A tyrosine on a helix of ribosome-binding factor A from Hippea stands out at this binding site, ringed by side chains from all three helices of a 91-residue minibinder. The site continues along a hydrophobic stripe on the tyrosine's helix and across a few strands to a glutamate-rich patch.

The target sequence: MIGKNSSFKRKDRVASQIKKAVSEILEFESGNEKLRSITLTDVEMTKDLRIAKIFVSSSMTEMTQKDTLDVLESAKGFIKKNLATKVRLKYMPKLIFEYDASINYGFKIDSILREIEEEESGNKKEDRSDTEE

The starting binder: DEAHFDAIRDVLRNGSPADARRMLRLLRDFRRKNFALLRQIEATEAARPRDGSYEARMAYRERMQELHRQVGALMKEHQRLAEAAIRRARQ

Predicted complex (target, then binder):
């Protein structure tokens, strides 16, 4: 029997429930292909369960960070309404959507590597021009 | 914050040869692993079961969530390693 007073388990359980429920809403309840392209990467709850931060990402090929957040903001009322039917909550938390920037981080690292590789390629081309012919 | 990326560039361009090589290995290792994950995301999305059962469509979303989680975890580990390399270069 798990202790009734484990607050860490309560907010984590609720966060997990919200993550699953919102994922179902985006896939099954909206009919909107833009919402279906959105993946929840994490949900964090405040201890009082009044705020849910919902971290999201989108596929590389479909939507910018701004597009993703705009679509979610426009659908926030719809998401809340469906969430209320899927998860037993005393209070509907305030939903805050935040973009998970890990893919953008990867592109920035790739950009840095390309800069360095172009410098190496330029050096190789310059060296070969000096020595060939 | 852009400070992280600026520090990486600084080590690569202005650091000792050993520090620059260490950073370059970290970035190349990250790029390889990161793009392997991104290819899996693209392949998974291309095989999306748009008209599948509840179970198939939820399995798709759970797979996408796990892959995106792995991209985030890879980023966090790389940030930790890169920051340690930056600190070593500044000593």
């Amino acid at each position: 029997m798990i202790g009734k007073n484990s607050s860490f388990k309560r907010k984590d359980r609720v966060a997990s429930q919200i993550k699953k429920a919102v994922s179902e809403i985006l896939e099954f309840e909206s009919g909107n292909e833009k919402l279906r392209s959105i993946t929840l990467t994490d949900v964090e709850m405040t201890k009082d369960l009044r705020i849910a931060k919902i971290f999201v990402s989108s596929s590389m090929t479909e939507m910018t960070q701004k597009d993703t957040l705009d679509v979610l903001e426009s659908a926030k009322g719809f998401i809340k309404k469906n969430l209320a039917t899927k998860v037993r909550l005393k209070y509907m938390p305030k939903l805050i959507f935040e973009y998970d920037a890990s893919i953008n981080y990867g592109f920035k690292i790739d950009s840095i590597l390309r800069e360095i590789e172009e410098e190496e390629s330029g050096n190789k081309k310059e060296d070969r021009s000096d020595t060939e012919e | 914050d852009e400070a992280h990326f600026d520090a990486i560039r600084d080590v690569l361009r202005n650091g000792s040869p050993a520090d620059a090589r260490r950073m370059l290995r970290l970035l190349r290792d990250f790029r390889r692993k990161n793009f392997a994950l991104l290819r899996q995301i693209e392949a998974t999305e291309a095989a999306r079961p748009r008209d599948g059962s509840y179970e198939a469509r939820m399995a798709y979303r759970e797979r996408m969530q796990e892959l995106h989680r792995q991209v985030g975890a890879l980023m966090k580990e790389h940030q930790r390693l890169a920051e340690a390399a930056i600190r070593r270069a500044r000593q």

None of these binders has been made or assayed, and all structures and binding effects are computed. Each mutant is built on the running best, which at first is the starting binder.

What comes of R61P and Q79R? Binder Arg61 forms a salt bridge with target Glu27 and hydrogen bonds to the backbone of Ser23, Arg36 and Ile38, while binder Gln79 rests against target Tyr105. Predicted affinity stays about level, so the starting binder remains. Pro61 has no steady contact and Arg79 only grazes the tyrosine, suggesting that the arginine's network at 61 is dispensable.

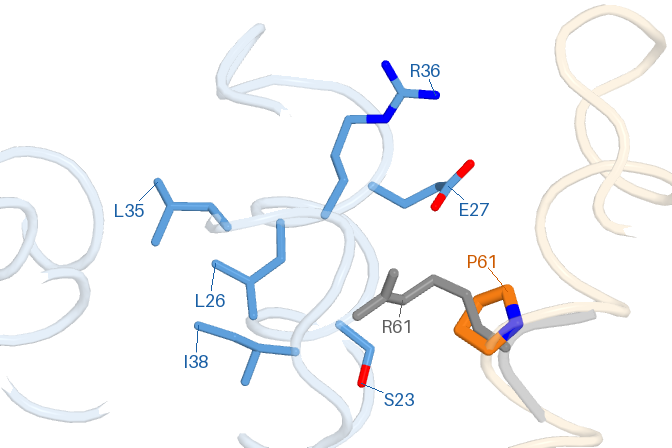
R61P is shown with the old side chain gray, the new one orange, and target residues including Ser23, Glu27, Arg36 and Ile38 blue. Dashes in these pictures mark polar contacts in a single prediction; the description keeps to bonds found in a majority of the models.

How do L27S and L38V fare? On the binder's second helix, Leu27 touches target Ile109 and Leu113, and Leu38 touches target Ile103. This mutant is predicted to bind more tightly and becomes the running best. Ser27 still meets Leu113, while Val38 brushes target Met60 and Ile103. Elsewhere, binder Arg31, Phe35 and Gln65 gain contacts with target Asp110, Gly106 and Leu40, respectively. Smaller side chains may let the helix settle differently, though neither edit can be credited alone.

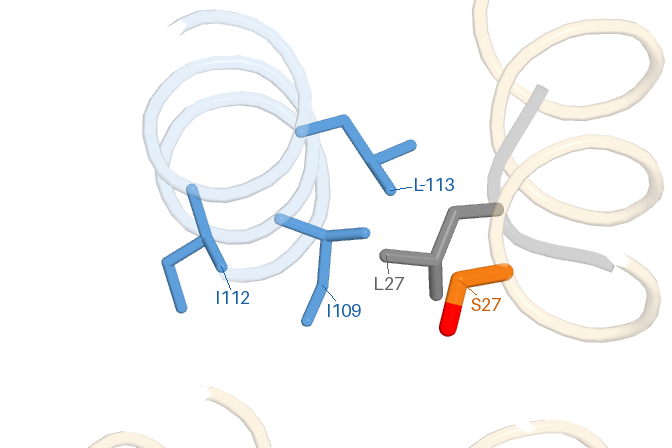
L27S is shown beside target Ile109, Ile112 and Leu113.

What about R61H and H68Y, on the third helix? Binder Arg61 pairs with target Glu27, and His68 lies against target Thr41 and Ile103. Little change in affinity is predicted, and the edits are set aside. His61 hydrogen bonds to Glu27, while Tyr68 adds target Thr39 and a hydrogen bond to Ser57. These gains may simply offset the lost arginine contacts.

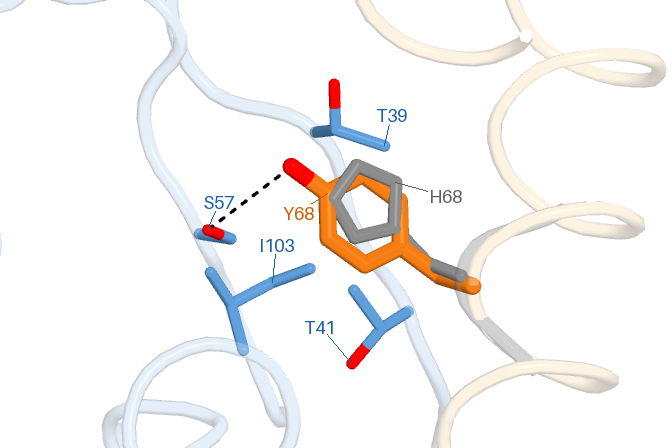
H68Y is shown with target Thr39, Thr41, Ser57 and Ile103.

What if K76R accompanies R61H and H68Y? Unlike the other two residues, binder Lys76 has no steady target contact. The mutant is expected to bind about as well as the running best, which stays. His61 again bonds to target Glu27, and Tyr68 meets target Ser57 without the hydrogen bond. Arg76 finds no partner, probably explaining why it adds nothing.

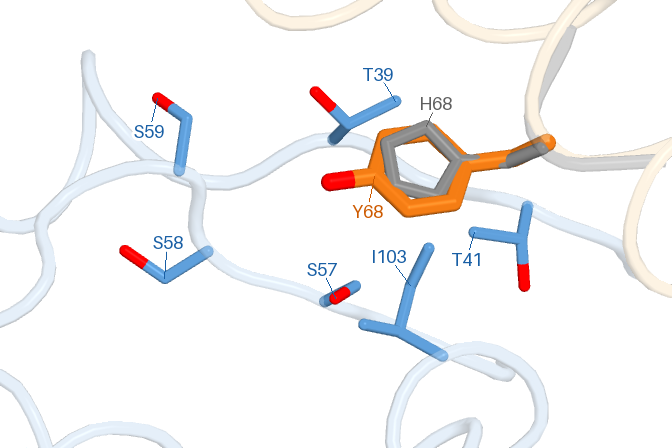
H68Y appears among target Thr39, Thr41, Ser57, Ser58, Ser59 and Ile103.

What do R9G and L12V do on the first helix? Binder Arg9 touches target Ile112, pairs with Glu115 and sits near the like-charged Lys108, while binder Leu12 touches target Ile116. Predicted affinity hardly moves, and neither edit is kept. Val12 still reaches Ile116, whereas Gly9 only skims Ile112. Relief from repulsion may balance the lost salt bridge.

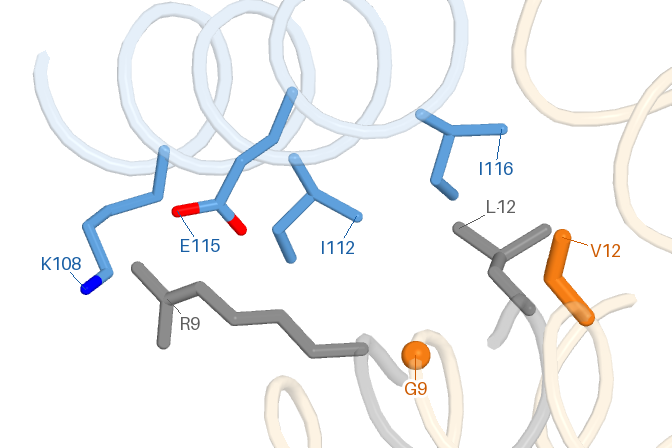
R9G and L12V are shown with target Lys108, Ile112, Glu115 and Ile116.

How does the binder respond to E42V, R48E and G72D? Its Glu42 touches target Met60, its loop residue Arg48 pairs with target Glu27, and its Gly72 grazes target Ser102. Predicted affinity decreases sharply, and the mutant is dropped. Val42 loses its contact, Asp72 still grazes Ser102, and binder Tyr54 and Met58 lose their packing against target Phe28. Glu48 now faces Glu27, making charge repulsion a plausible, though not isolated, cause.

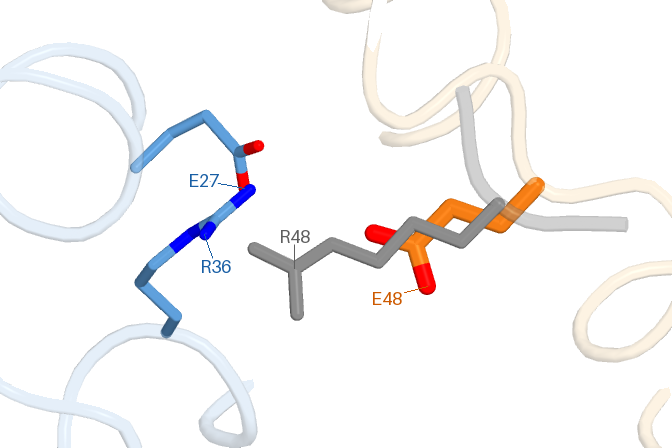
R48E is shown near target Glu27 and Arg36.

What follows from L24I, R28F and R57F? Binder Leu24 brushes target Leu113, which binder Arg28 touches while pairing with target Glu117. Binder Arg57 lies across target Glu27 and Phe28, pairing with the glutamate. This is expected to be a weaker binder, so the running best stands. Ile24 loses contact and Phe28 of the binder scarcely reaches Leu113, while Phe57 preserves the packing. The missing salt bridges are a likely cost.

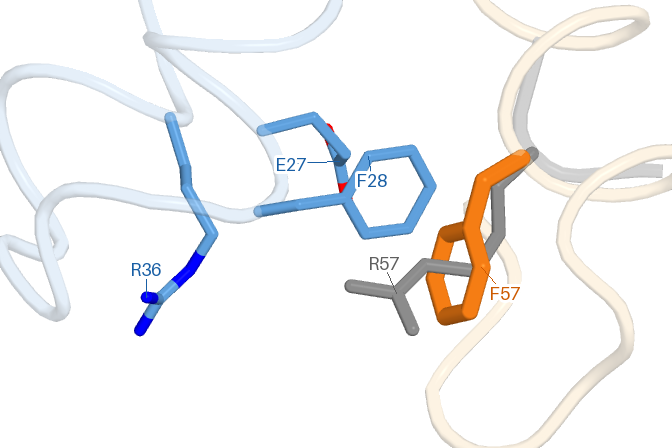
R57F is shown with target Glu27, Phe28 and Arg36.

Where do F5L, S27A and G72N lead? Binder Phe5 nestles among target Tyr105, Lys108, Ile109 and Ile112, Ser27 touches target Leu113, and Gly72 grazes target Ser102. Predicted binding is much the same, and nothing is carried forward. Leu5 and Ala27 keep the old partners, and Asn72 hydrogen bonds to target Asp100. Position 5 seems to manage with a nonaromatic hydrophobic side chain.

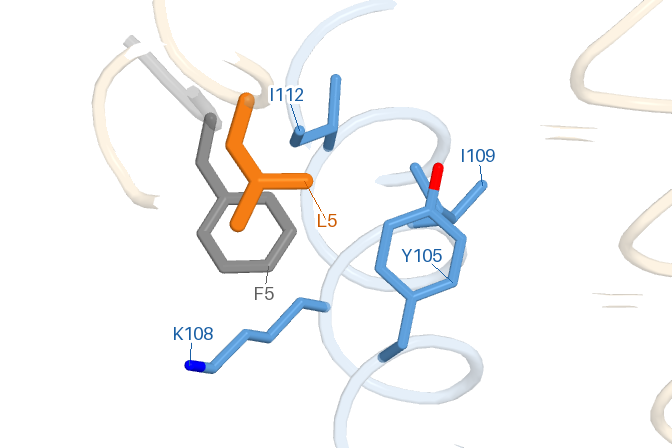
F5L appears among target Tyr105, Lys108, Ile109 and Ile112.

What happens with I8V and R61E? Binder Ile8 lightly touches target Ile109 and Ile112, and Arg61 holds target Glu27 and nearby backbone. The mutant is predicted to bind more weakly and is discarded. Val8 still skims Ile112, but Glu61 loses the hydrogen bonds and puts a negative charge beside Glu27. Since proline and histidine are tolerated here, repulsion is a likelier reason than the loss of arginine.

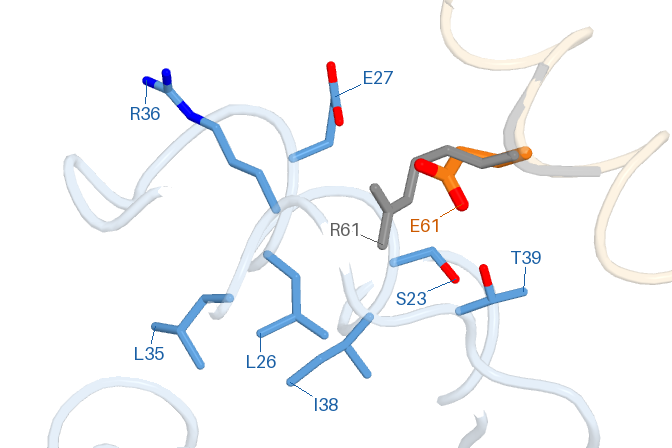
R61E is shown with target residues including Ser23, Glu27, Arg36 and Ile38.

What is the effect of R31I and H68I? Binder Arg31 touches target Leu113 and pairs with Asp110 and Glu117, close to Arg114, while binder His68 meets target Thr41 and Ile103. No clear shift in affinity is predicted, so the running best stays. Ile31 lies against target Ile109 and Asp110, and Ile68 against target Thr39, Thr41 and Ser57. New packing and less repulsion from Arg114 may compensate for the salt bridges.

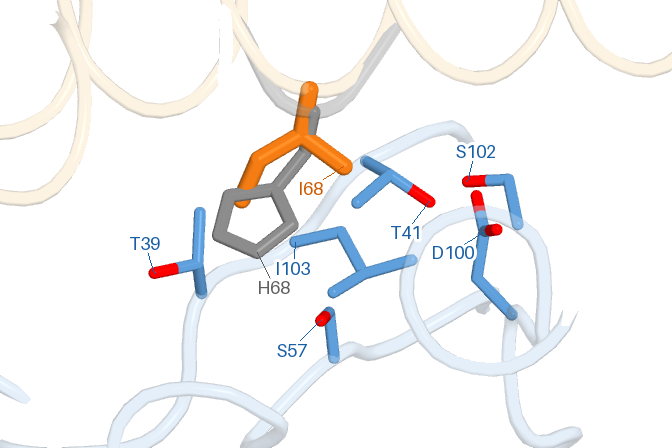
H68I is shown with target residues including Thr39, Thr41, Ser57 and Ile103.

What if N34S accompanies R61H and H68Y? Binder Asn34 grazes target Gly106, Arg61 pairs with target Glu27, and His68 meets target Thr41 and Ile103. Predicted affinity increases, and all three edits enter the running best. His61 hydrogen bonds to Glu27, and Tyr68 spans target Thr41, Asp100 and Ile103 while bonding to Ser57. The same pair without N34S gives no clear gain, so that edit appears to tip the balance. Contacts do not explain why, as Ser34 has no steady partner.

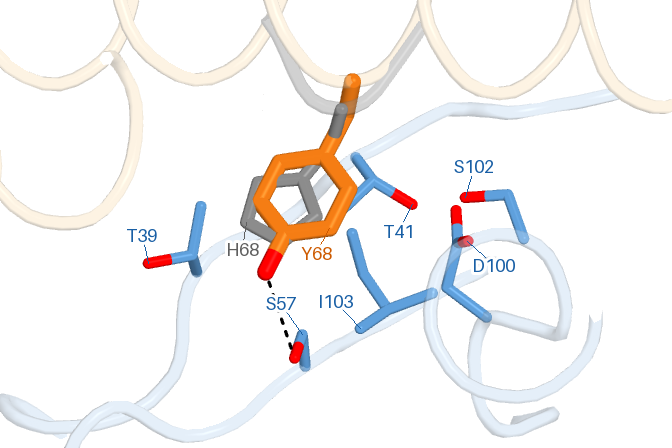
H68Y is shown with target residues including Thr41, Ser57, Asp100 and Ile103.

How do R9N, S27P and F35I turn out? Binder Arg9 engages target Ile112 and Glu115, Ser27 touches target Leu113, and Phe35 covers target Gly106, Phe107 and Asp110. The mutant is predicted to bind far worse and is dropped. Asn9 only skims Ile112, Pro27 retains Leu113, and Ile35 loses steady contact. Salt bridges from binder Arg28 and Arg50 also disappear. Because glycine is tolerated at 9, the likelier causes are proline distorting the second helix and the loss of the ring at 35.

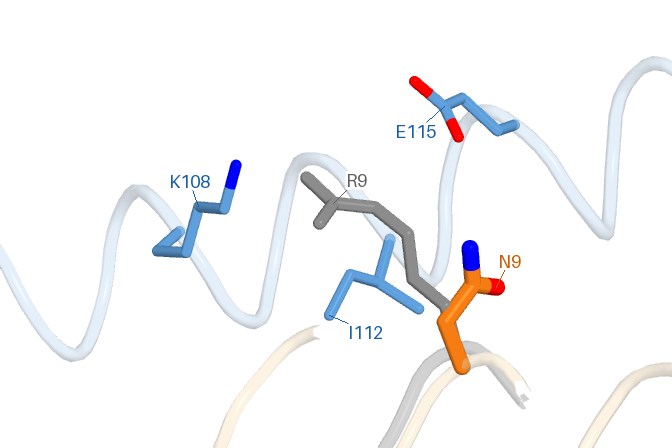
R9N is shown beside target Lys108, Ile112 and Glu115.

What do S27A, E45R and H78F bring? Binder Ser27 touches target Leu113, Glu45 touches target Ser59, and His78 hydrogen bonds to target Tyr105 while contacting Ile109. Affinity is expected to be similar, and the edits are not kept. All three replacements retain their neighbours, although Phe78 cannot make the hydrogen bond. Ring packing may be enough there.

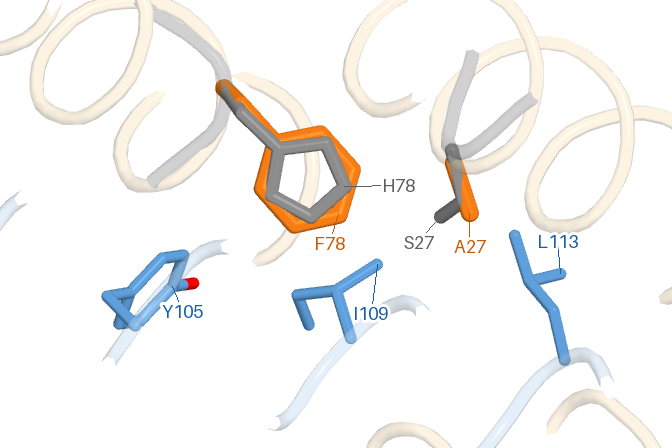
H78F and S27A are shown with target Tyr105, Ile109 and Leu113.

What about F30Y and R48S? Binder Phe30 sits against target Tyr105, Gly106 and Ile109, while Arg48 pairs with target Glu27 and bonds to the backbone of Arg36. The running best is unchanged, as predicted binding is about equal. Tyr30 adds a hydrogen bond to the Gly106 backbone, and Ser48 has no steady contact. Unless these effects cancel, losing the positive charge at 48 seems cheaper than reversing it.

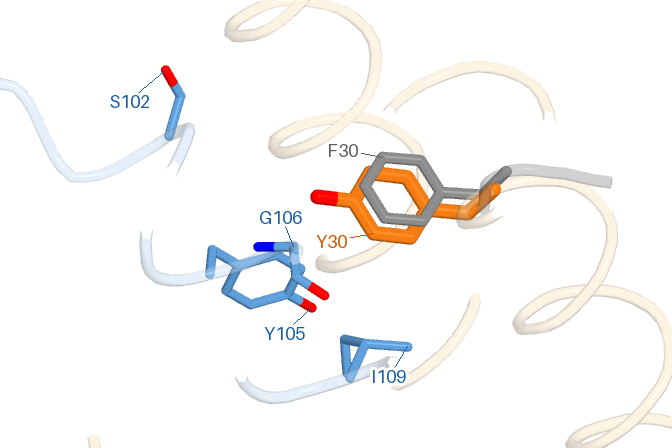
F30Y appears with target Ser102, Tyr105, Gly106 and Ile109.

How do R28K and H61R compare? Binder Arg28 touches target Leu113 and pairs with Glu117, and His61 hydrogen bonds to target Glu27. The combination is expected to reduce affinity and is set aside. Arg61 recovers its salt bridge and backbone bonds, while Lys28 keeps Leu113 but loses Glu117. That loss, shared with the R28F mutant, may be responsible, although the edits are not separated.

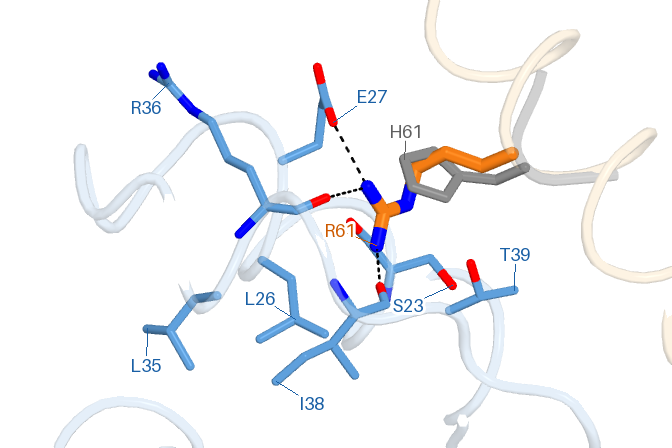
H61R is shown with target residues including Ser23, Glu27, Arg36 and Ile38.

What results from R50L and R57Q? Binder Arg50 pairs with target Glu33 and Arg57 with target Glu27, both close to the target's Arg36. Predicted affinity holds roughly steady, and the running best remains. Leu50 makes no steady contact, while Gln57 still lies across target Glu27 and Phe28. Reduced repulsion from Arg36 may offset the lost salt bridges.

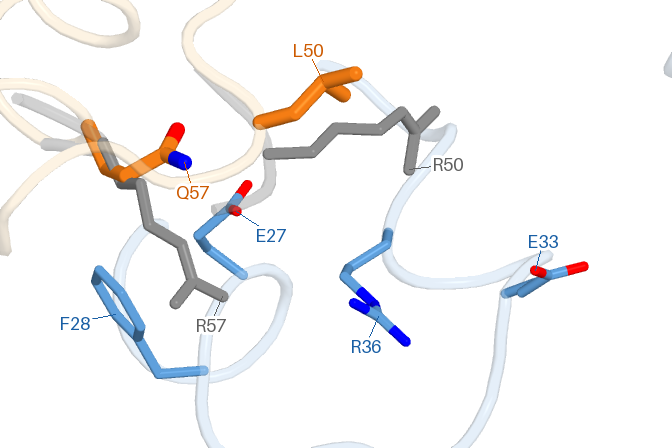
R57Q and R50L are shown with target Glu27, Phe28, Glu33 and Arg36.

The best design overall carries L27S, N34S, L38V, R61H and H68Y. It is predicted to bind far more tightly than the start, and its interface is modelled with confidence.

Its sequence: DEAHFDAIRDVLRNGSPADARRMLRLSRDFRRKSFALVRQIEATEAARPRDGSYEARMAYHERMQELYRQVGALMKEHQRLAEAAIRRARQ

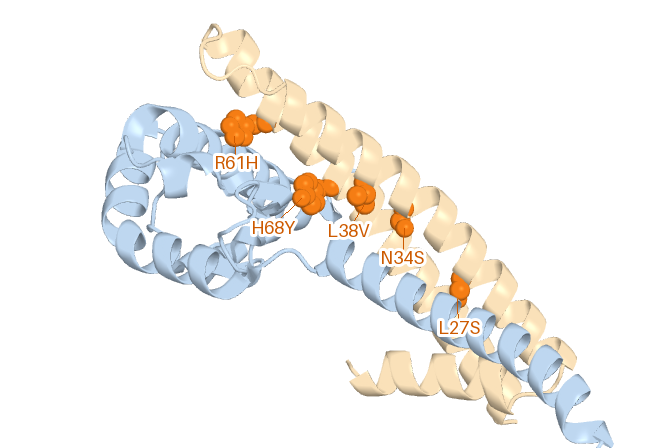
The whole final complex is shown with the target pale blue, the binder pale orange, and side chains that differ from the start as orange spheres.

The predictions favor a binder that covers the target helix from Tyr105 to Ile116 with hydrophobic or ring-shaped side chains at binder positions 5, 12, 30, 35 and 78. They also favor small residues at 27, 34 and 38, and an arginine at 28 that reaches target Glu117. Across the site, binder Tyr68 suits the strand surface around target Thr41 and Ser57, binder His61 offers target Glu27 a hydrogen bond, and binder Tyr54 and Met58, never edited, cover target Glu24 and Phe28.

Several salt bridges, including those from binder positions 9, 31, 50 and 57, appear replaceable. With the caution that every mutant combines edits, the predictions argue against acidic residues at 48 or 61 beside target Glu27, against proline at binder position 27, and against giving up binder Arg28 or Phe35.